# Reshaping a nanobody interface, one variant at a time

The surface covered by this binder is built from the two ends of the target's chain and the helices beside them. Acidic side chains on one helix lie close to greasy patches and to a proline-rich tail. The target is a RiboL-PSP-HEPN domain-containing protein from Actinomycetes, and the binder is a nanobody, a single antibody domain that makes contact through three loops (CDR1 to CDR3) and part of its framework.

Target sequence: MSTKLAAYEDFVNSTAELNLLLAVRPQSPLVPRADEAIQLENAVHRACLVLLVAHFEGFAKGALSEYVDEVCAVRPPARKVPPAFLELFTRDRIQEIASLPPGVDRVHRTRRLFTAFSALWDQERTIDPQVISSKILARQMTSLKPDVLRESFALIGIDDIIDSATLHLQDSGLSVRVDIKLEEIVNKRNLIAHGDYSVKPTSTDLEDYVKFFMAVGNAFSLCVVRAIEEACTLRPPV

Starting binder sequence: DVQLQESGGGLVQAGGSLRLSCAASGSILSNSSPGWWRQAPGKEREFVARIGPRGGILLADSVKGRFTISIDSAENTLALQMNRLKPEDTAVYYCFAYNNRQYWGQGTQVTVSS

Residues are numbered sequentially along each chain, not by an antibody scheme. No measured affinities support the outcomes below; they and the structures are computed.

In the starting model, the binder's Arg50 formed a salt bridge with the target's Glu70, and Ser33 hydrogen-bonded to the same residue. Pro53 packed against Asp69, Glu70 and Ala73. Ile57 paired backbone to backbone with Lys4, near the start of the target, while Trp37, Arg45 and Trp104 covered the proline-rich tail. Each variant below was compared with the baseline, the best design up to that point.

## 1. Glycine 52 to leucine and proline 53 to valine

Glycine 52 to leucine and proline 53 to valine, both in CDR2, together probably left the binder holding the target far more tightly, by prediction, and they became the baseline. Gly52 had only grazed the target's Glu70, whereas Leu52 packed against it. Val53 gave up the proline's contacts with Asp69 and Ala73 but kept Glu70 and gained a hydrogen bond to it through its own backbone. The larger side chain at 52 may have helped, but the edits were not separated.

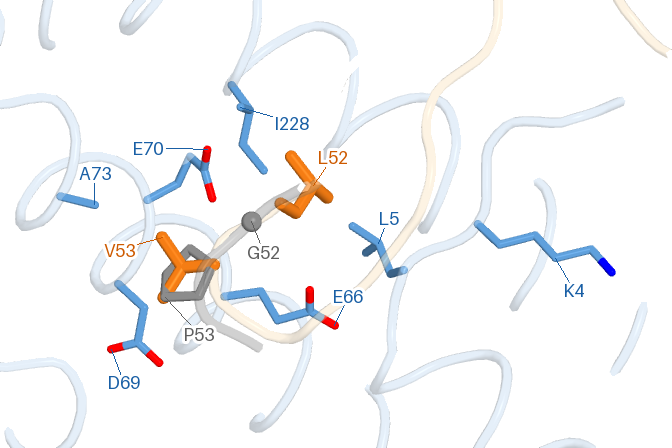
Glycine 52 to leucine and proline 53 to valine, with old side chains in gray, new ones in orange, and target residues including Glu66, Asp69, Glu70 and Ala73 in blue. Throughout, dashed lines are the polar contacts of just the one model drawn; a bond that most other predictions lack is treated as absent in the text.

## 2. Asparagine 100 to glycine

The variant with asparagine 100 to glycine, in CDR3, was annotated as affinity-enhancing, a computed gain that made it the new baseline. Asn100 had hydrogen-bonded to and packed on the target's Arg75, and both contacts disappeared. The backbone pairing with Ala73 stayed. Elsewhere, Arg50 now packed on Cys232, and Val53 and Arg54 on Asp69. A small residue seems to suit this spot, perhaps because the backbone does the useful work.

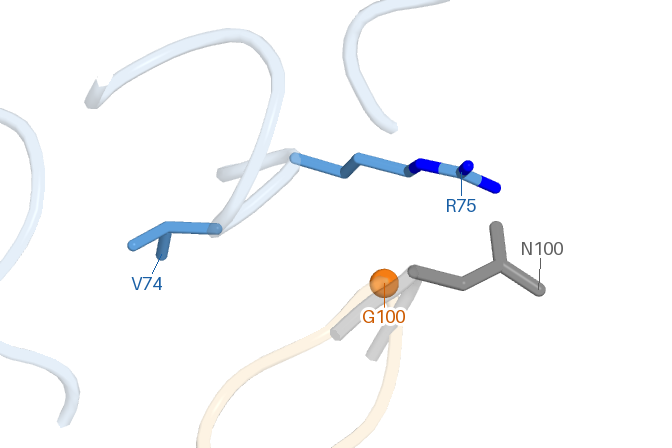
Asparagine 100 to glycine, beside the target's Val74 and Arg75.

## 3. Isoleucine 57 to leucine and glycine 100 to aspartate

Predicted binding strength for the variant with isoleucine 57 to leucine and glycine 100 to aspartate seemed lower than for the baseline, which was kept. Leu57 preserved the backbone pairing with the target's Lys4. Asp100 lost the pairing with Ala73 and made only glancing contact with Ala73 and Arg75. Opposite charges might have been expected to attract here, yet no salt bridge to Arg75 appeared. The lost pairing is a plausible reason for the drop, though the two edits were tested only together.

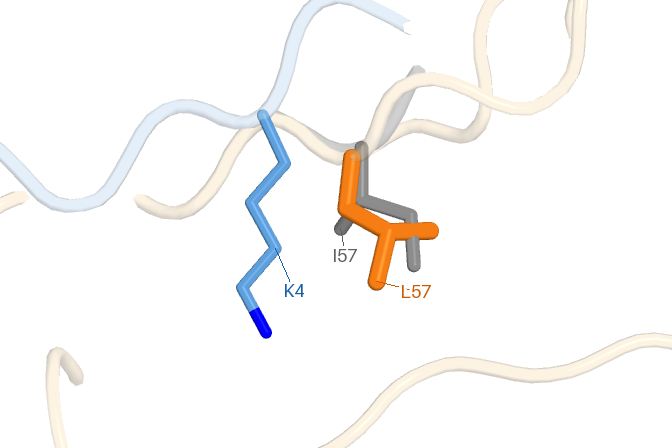
Isoleucine 57 to leucine, beside the target's Lys4.

## 4. Isoleucine 57 to phenylalanine and leucine 59 to tryptophan

The variant with isoleucine 57 to phenylalanine and leucine 59 to tryptophan showed essentially unchanged predicted binding, and the baseline stayed in place. Phe57 kept the backbone pairing with the target's Lys4. Trp59 extended the old packing on Ser2 to include Thr3, while Val53 lost its contact with Asp69. The extra aromatic bulk apparently brought no net benefit at this edge of the interface.

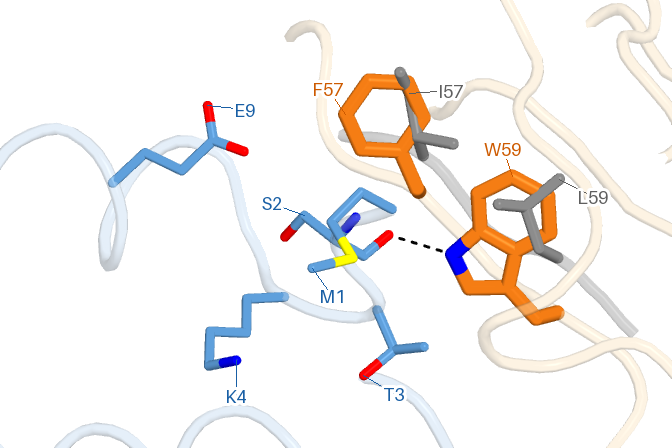
Isoleucine 57 to phenylalanine and leucine 59 to tryptophan, near the target's Met1, Ser2, Thr3 and Lys4.

## 5. Leucine 58 to aspartate and leucine 59 to valine

Following leucine 58 to aspartate and leucine 59 to valine, the target was predicted to be bound far worse than by the baseline, which did not change. Leu58 had packed on the target's Val225 and Glu229, and Leu59 on Ser2. The model could not place this variant reliably on the target, so there are no new contacts to compare. A negative charge beside greasy Val225 and acidic Glu229 is a likely problem, but the pairing leaves the share of each edit open.

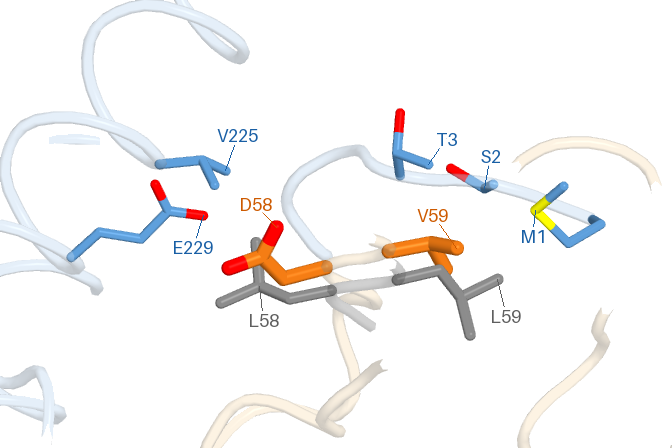
Leucine 58 to aspartate and leucine 59 to valine, near the target's Ser2, Val225 and Glu229.

## 6. Arginine 50 to threonine and leucine 52 to isoleucine

Arginine 50 to threonine and leucine 52 to isoleucine probably left the binder holding the target far less tightly, according to the model, so neither edit was carried forward. In the baseline, Arg50 formed its salt bridge with the target's Glu70, packed on Cys232 and hydrogen-bonded to that residue's backbone. Leu52 packed on Glu70 and Ile228. No dependable arrangement was predicted for the variant. Uncharged threonine cannot replace the salt bridge, which may account for much of the loss.

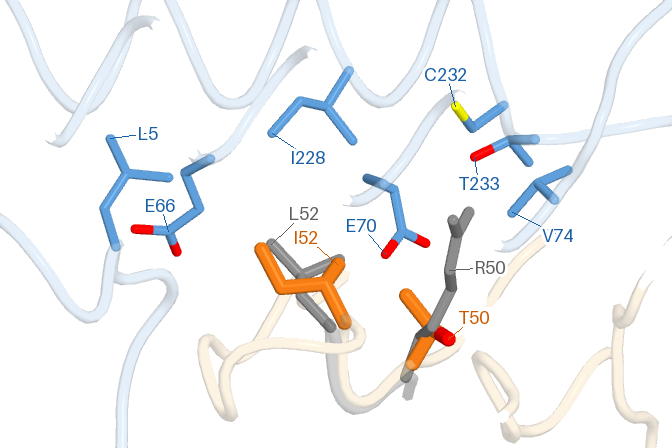
Arginine 50 to threonine and leucine 52 to isoleucine, near the target's Glu70, Ile228 and Cys232.

## 7. Tyrosine 98 to arginine

The variant with tyrosine 98 to arginine, in CDR3, was annotated as affinity-lowering, again a prediction, and the baseline stood. Tyr98 had packed on the target's Val74 and Leu234 and hydrogen-bonded to the backbone of Leu234. Arg98 kept the packing but moved its hydrogen bond to the backbone of Val74. Gly100 lost its pairing with Ala73, and Arg54 its packing on Asp69. A charged side chain is probably a poorer match for two greasy neighbors.

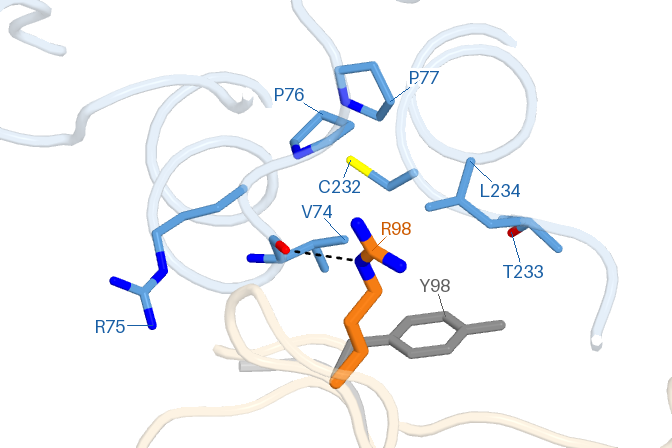
Tyrosine 98 to arginine, near the target's Val74, Arg75 and Leu234.

## 8. Serine 33 to asparagine and isoleucine 57 to glutamine

Predicted binding strength for the variant with serine 33 to asparagine, in CDR1, and isoleucine 57 to glutamine seemed far lower than for the baseline, which was retained. Ser33 had hydrogen-bonded to the target's Glu70; the larger Asn33 only skimmed Glu70, Ala73 and Val74. Gln57 still paired with Lys4 through the backbone. Arg50 also lost its contacts with Cys232, and Leu52 its packing on Ile228. The missing bond to Glu70 may have contributed, but the edits were not tested apart.

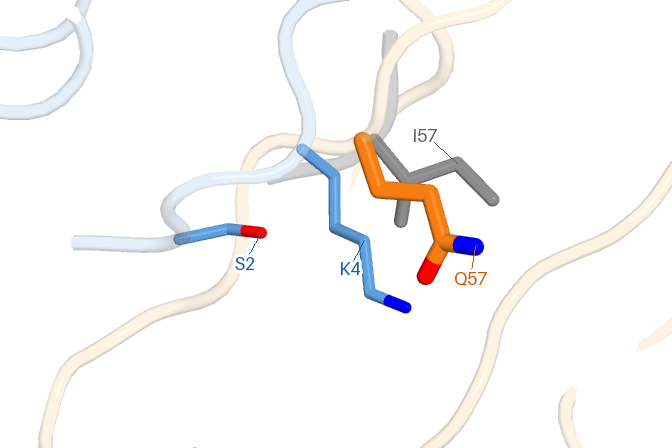
Isoleucine 57 to glutamine, near the target's Ser2 and Lys4.

## 9. Arginine 54 to glutamine

The variant with arginine 54 to glutamine, in CDR2, showed nearly unchanged predicted binding to the target, and the baseline was kept. Arg54 had formed a salt bridge with the target's Asp69 and packed on Glu66 and Asp69. Gln54 hydrogen-bonded to Ser65 and Asp69 and still packed on Glu66. A polar, uncharged side chain thus seems able to stand in for the charged one here.

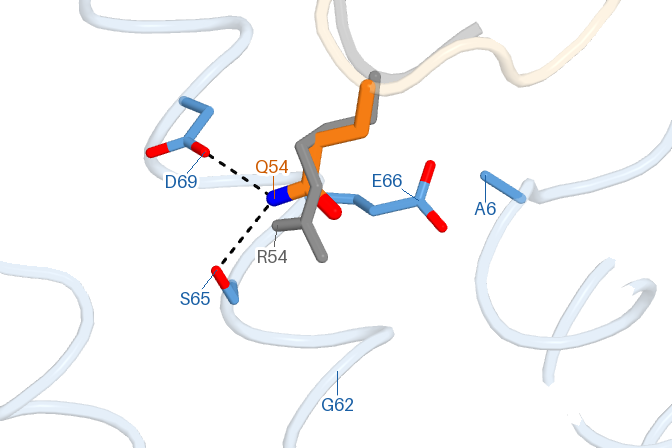
Arginine 54 to glutamine, near the target's Ser65, Glu66 and Asp69.

## 10. Leucine 59 to isoleucine

Following leucine 59 to isoleucine, the target was predicted to be bound about as well as by the baseline, which remained unchanged. Leu59 had packed on the target's Ser2, while Ile59 paired with it backbone to backbone. Nearby, Leu58 reached Thr3, Asp61 hydrogen-bonded to the backbone of Ser2, and Lys64 packed on Ser2. These added contacts brought no predicted gain, and the model does not show why.

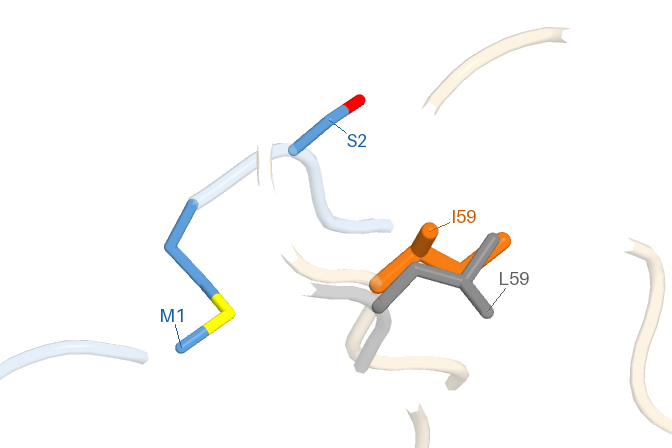
Leucine 59 to isoleucine, near the target's Met1 and Ser2.

## 11. Arginine 50 to leucine and glutamine 102 to aspartate

Arginine 50 to leucine and glutamine 102 to aspartate probably left the binder holding the target far less tightly, in the computed comparison, and the baseline was kept. Arg50 had its salt bridge with the target's Glu70 and its contacts with Cys232, while Gln102, in CDR3, made only light contact with the tail from Leu234 to Pro237. Once more no trustworthy placement emerged. Leucine has bulk but no charge to offer Glu70, a probable weakness, although the second edit clouds the comparison.

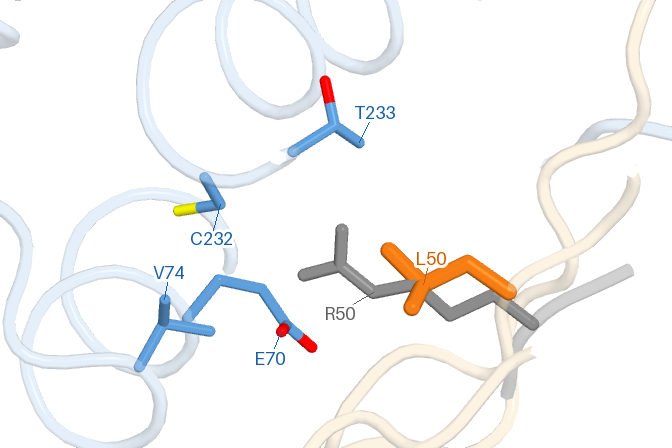
Arginine 50 to leucine, near the target's Glu70, Val74 and Cys232.

## 12. Valine 53 to aspartate

The variant with valine 53 to aspartate was annotated as strongly affinity-lowering, by prediction, and was not carried forward. Val53 had packed on the target's Asp69 and Ala73 and hydrogen-bonded to Glu70 through its backbone. With aspartate there, the model gave no reliable placement. This was a single edit, so the predicted loss belongs to it alone. Repulsion between the new negative charge and the acidic pair Asp69 and Glu70 is the likely cause.

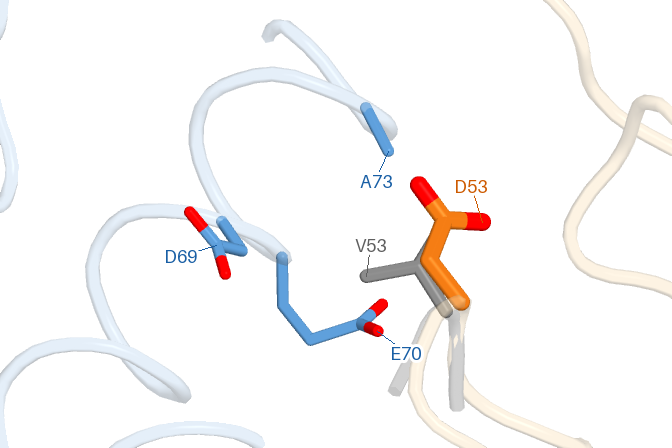
Valine 53 to aspartate, near the target's Asp69, Glu70 and Ala73.

## 13. Leucine 58 to isoleucine

Predicted binding strength for the variant with leucine 58 to isoleucine seemed higher than for the baseline, and this variant replaced it. Ile58 packed on the same target residues as Leu58 had, Val225 and Glu229. The differences lay nearby, where Ile57 and Thr68 now packed on Met1. The contacts at position 58 itself do not explain the gain.

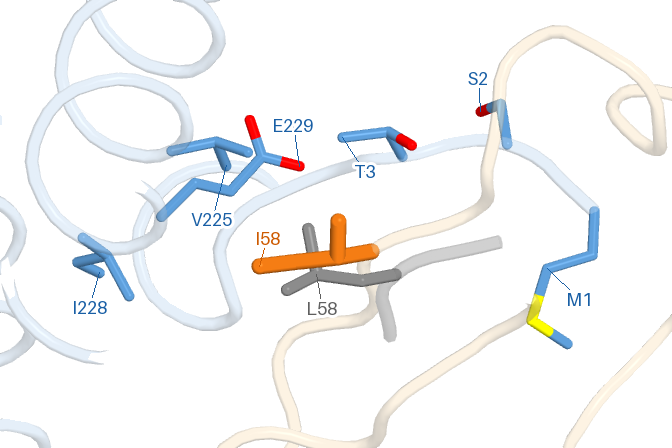
Leucine 58 to isoleucine, near the target's Met1, Val225 and Glu229.

## 14. Proline 34 to serine and tyrosine 98 to alanine

The variant with proline 34 to serine, in CDR1, and tyrosine 98 to alanine showed improved predicted binding to the target and became the baseline. Residue 34 had no steady contact with the target before or after. Ala98 kept the packing on Val74 and Leu234 but lost the tyrosine's hydrogen bond to the backbone of Leu234. Trp37 now made a bond to that same backbone and packed on Leu234. The smaller side chain at 98 may have made room for this, though the gain belongs to the pair.

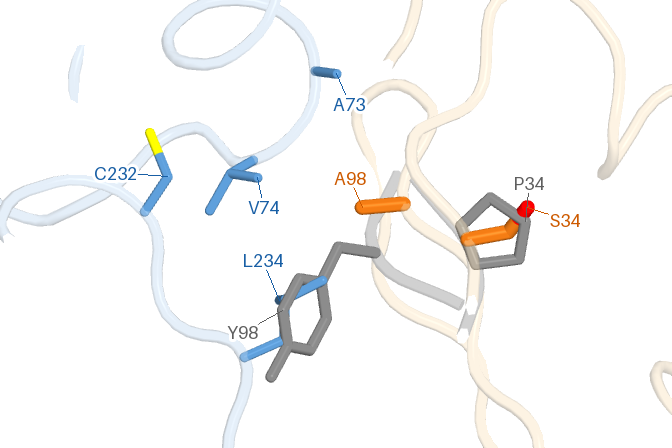
Proline 34 to serine and tyrosine 98 to alanine, near the target's Ala73, Val74 and Leu234.

## 15. Leucine 59 to aspartate and glycine 100 to isoleucine

Following leucine 59 to aspartate and glycine 100 to isoleucine, the target was predicted to be bound worse than by the baseline, which was kept. Leu59 had packed on the target's Met1 and Ser2, with a backbone hydrogen bond to Thr3; Asp59 had only a backbone pairing with Ser2. Ile100 kept the pairing with Ala73 and added packing on Arg75. Charged aspartate gave up the greasy contact with Met1, a possible reason for the drop, but the effects cannot be divided.

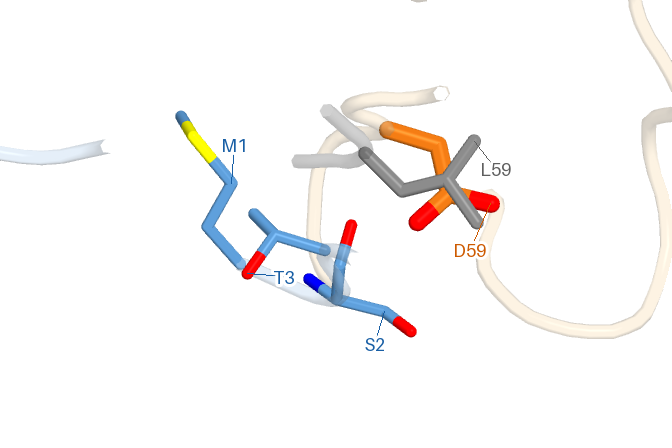
Leucine 59 to aspartate, near the target's Met1, Ser2 and Thr3.

## 16. Isoleucine 58 to proline

Isoleucine 58 to proline probably left the binder holding the target far less tightly, as modelled, and the baseline did not move. Pro58 still packed on the target's Val225 but lost Glu229. Farther away, Trp37 lost its packing on Arg235 and Pro236, and Arg45 its hydrogen bond to the backbone of Pro237. Proline is nonpolar too, so greasiness alone seems not to be enough here; its smaller side chain may cover too little.

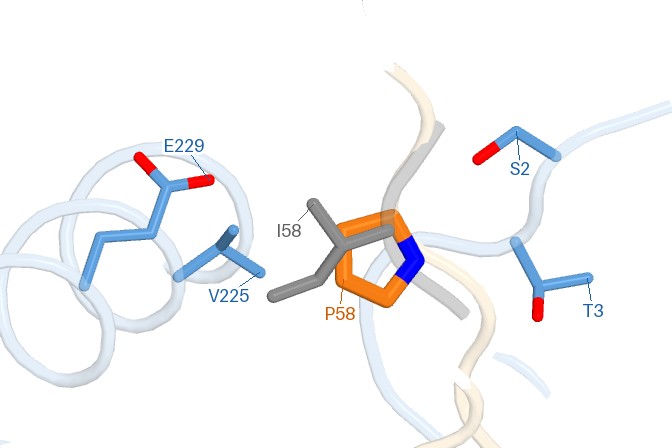
Isoleucine 58 to proline, near the target's Val225 and Glu229.

## 17. Leucine 52 to phenylalanine and valine 53 to threonine

The variant with leucine 52 to phenylalanine and valine 53 to threonine was annotated as affinity-lowering, on computed grounds, and the baseline was retained. Phe52 kept the packing on the target's Glu70 and Ile228 and added Leu5 and Val225. Thr53 kept the backbone hydrogen bond to Glu70 and added one from its side chain, but lost the packing on Asp69 and Glu70. Leu59 and Thr68 also let go of Met1. More contacts at 52 did not bring a better prediction, and the pair hides which edit cost more.

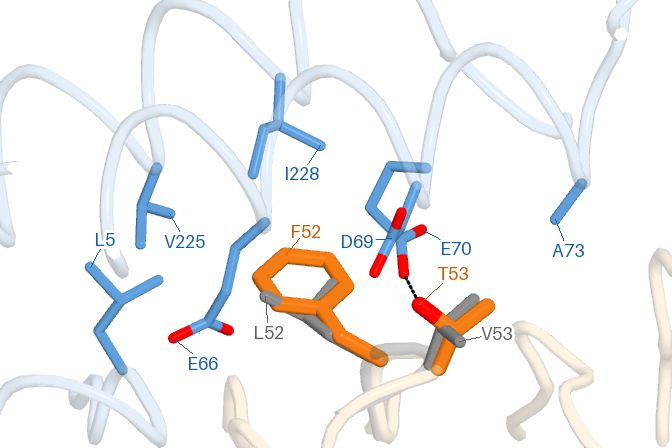
Leucine 52 to phenylalanine and valine 53 to threonine, near the target's Leu5, Asp69, Glu70 and Ile228.

## The final design

The best design overall was the variant from section 14, predicted to bind far better than the starting binder. It carries leucine 52, valine 53, isoleucine 58, glycine 100, serine 34 and alanine 98.

Final binder sequence: DVQLQESGGGLVQAGGSLRLSCAASGSILSNSSSGWWRQAPGKEREFVARILVRGGIILADSVKGRFTISIDSAENTLALQMNRLKPEDTAVYYCFAANGRQYWGQGTQVTVSS

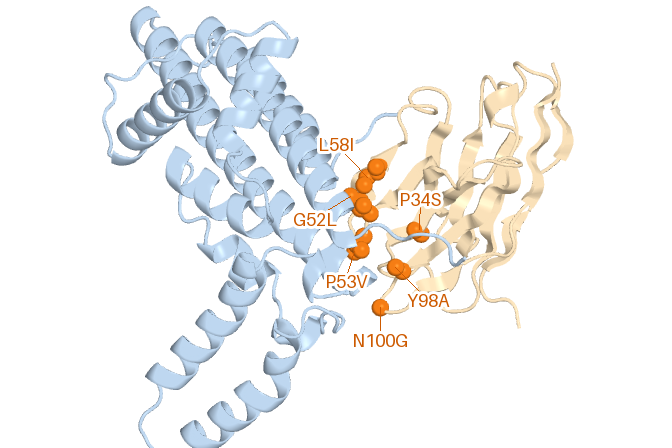
The whole final complex, with the target in pale blue, the binder in pale orange and the side chains that differ from the start as orange spheres.

## What this target wants from a binder

The predictions favor a positive charge at the center, facing the target's Glu70. Arginine 50 fills that role, and both variants without it fell far behind, though each carried a second edit. Serine 33 supports it with a hydrogen bond to Glu70.

Around that center, the predictions favor compact, greasy side chains. Valine suits position 53, where aspartate alone was heavily penalized beside Asp69 and Glu70. Isoleucine suits position 58, against Val225 and Glu229: it did better than leucine and far better than proline. Leucine at 52 belongs to the best design, but was only ever changed alongside other edits.

In CDR3, small residues look best. Glycine 100 improved on asparagine while keeping the backbone pairing with Ala73. At 98, arginine alone did worse than tyrosine, while alanine was part of a winning pair, beside Val74 and Leu234.

The rim is more forgiving. Glutamine matched arginine at 54, and isoleucine matched leucine at 59. Position 57 kept its backbone pairing with Lys4 whichever side chain it carried. The clearest thing to avoid is a negative charge facing the acidic helix, and a longer list of contacts should not be taken as proof of a better binder.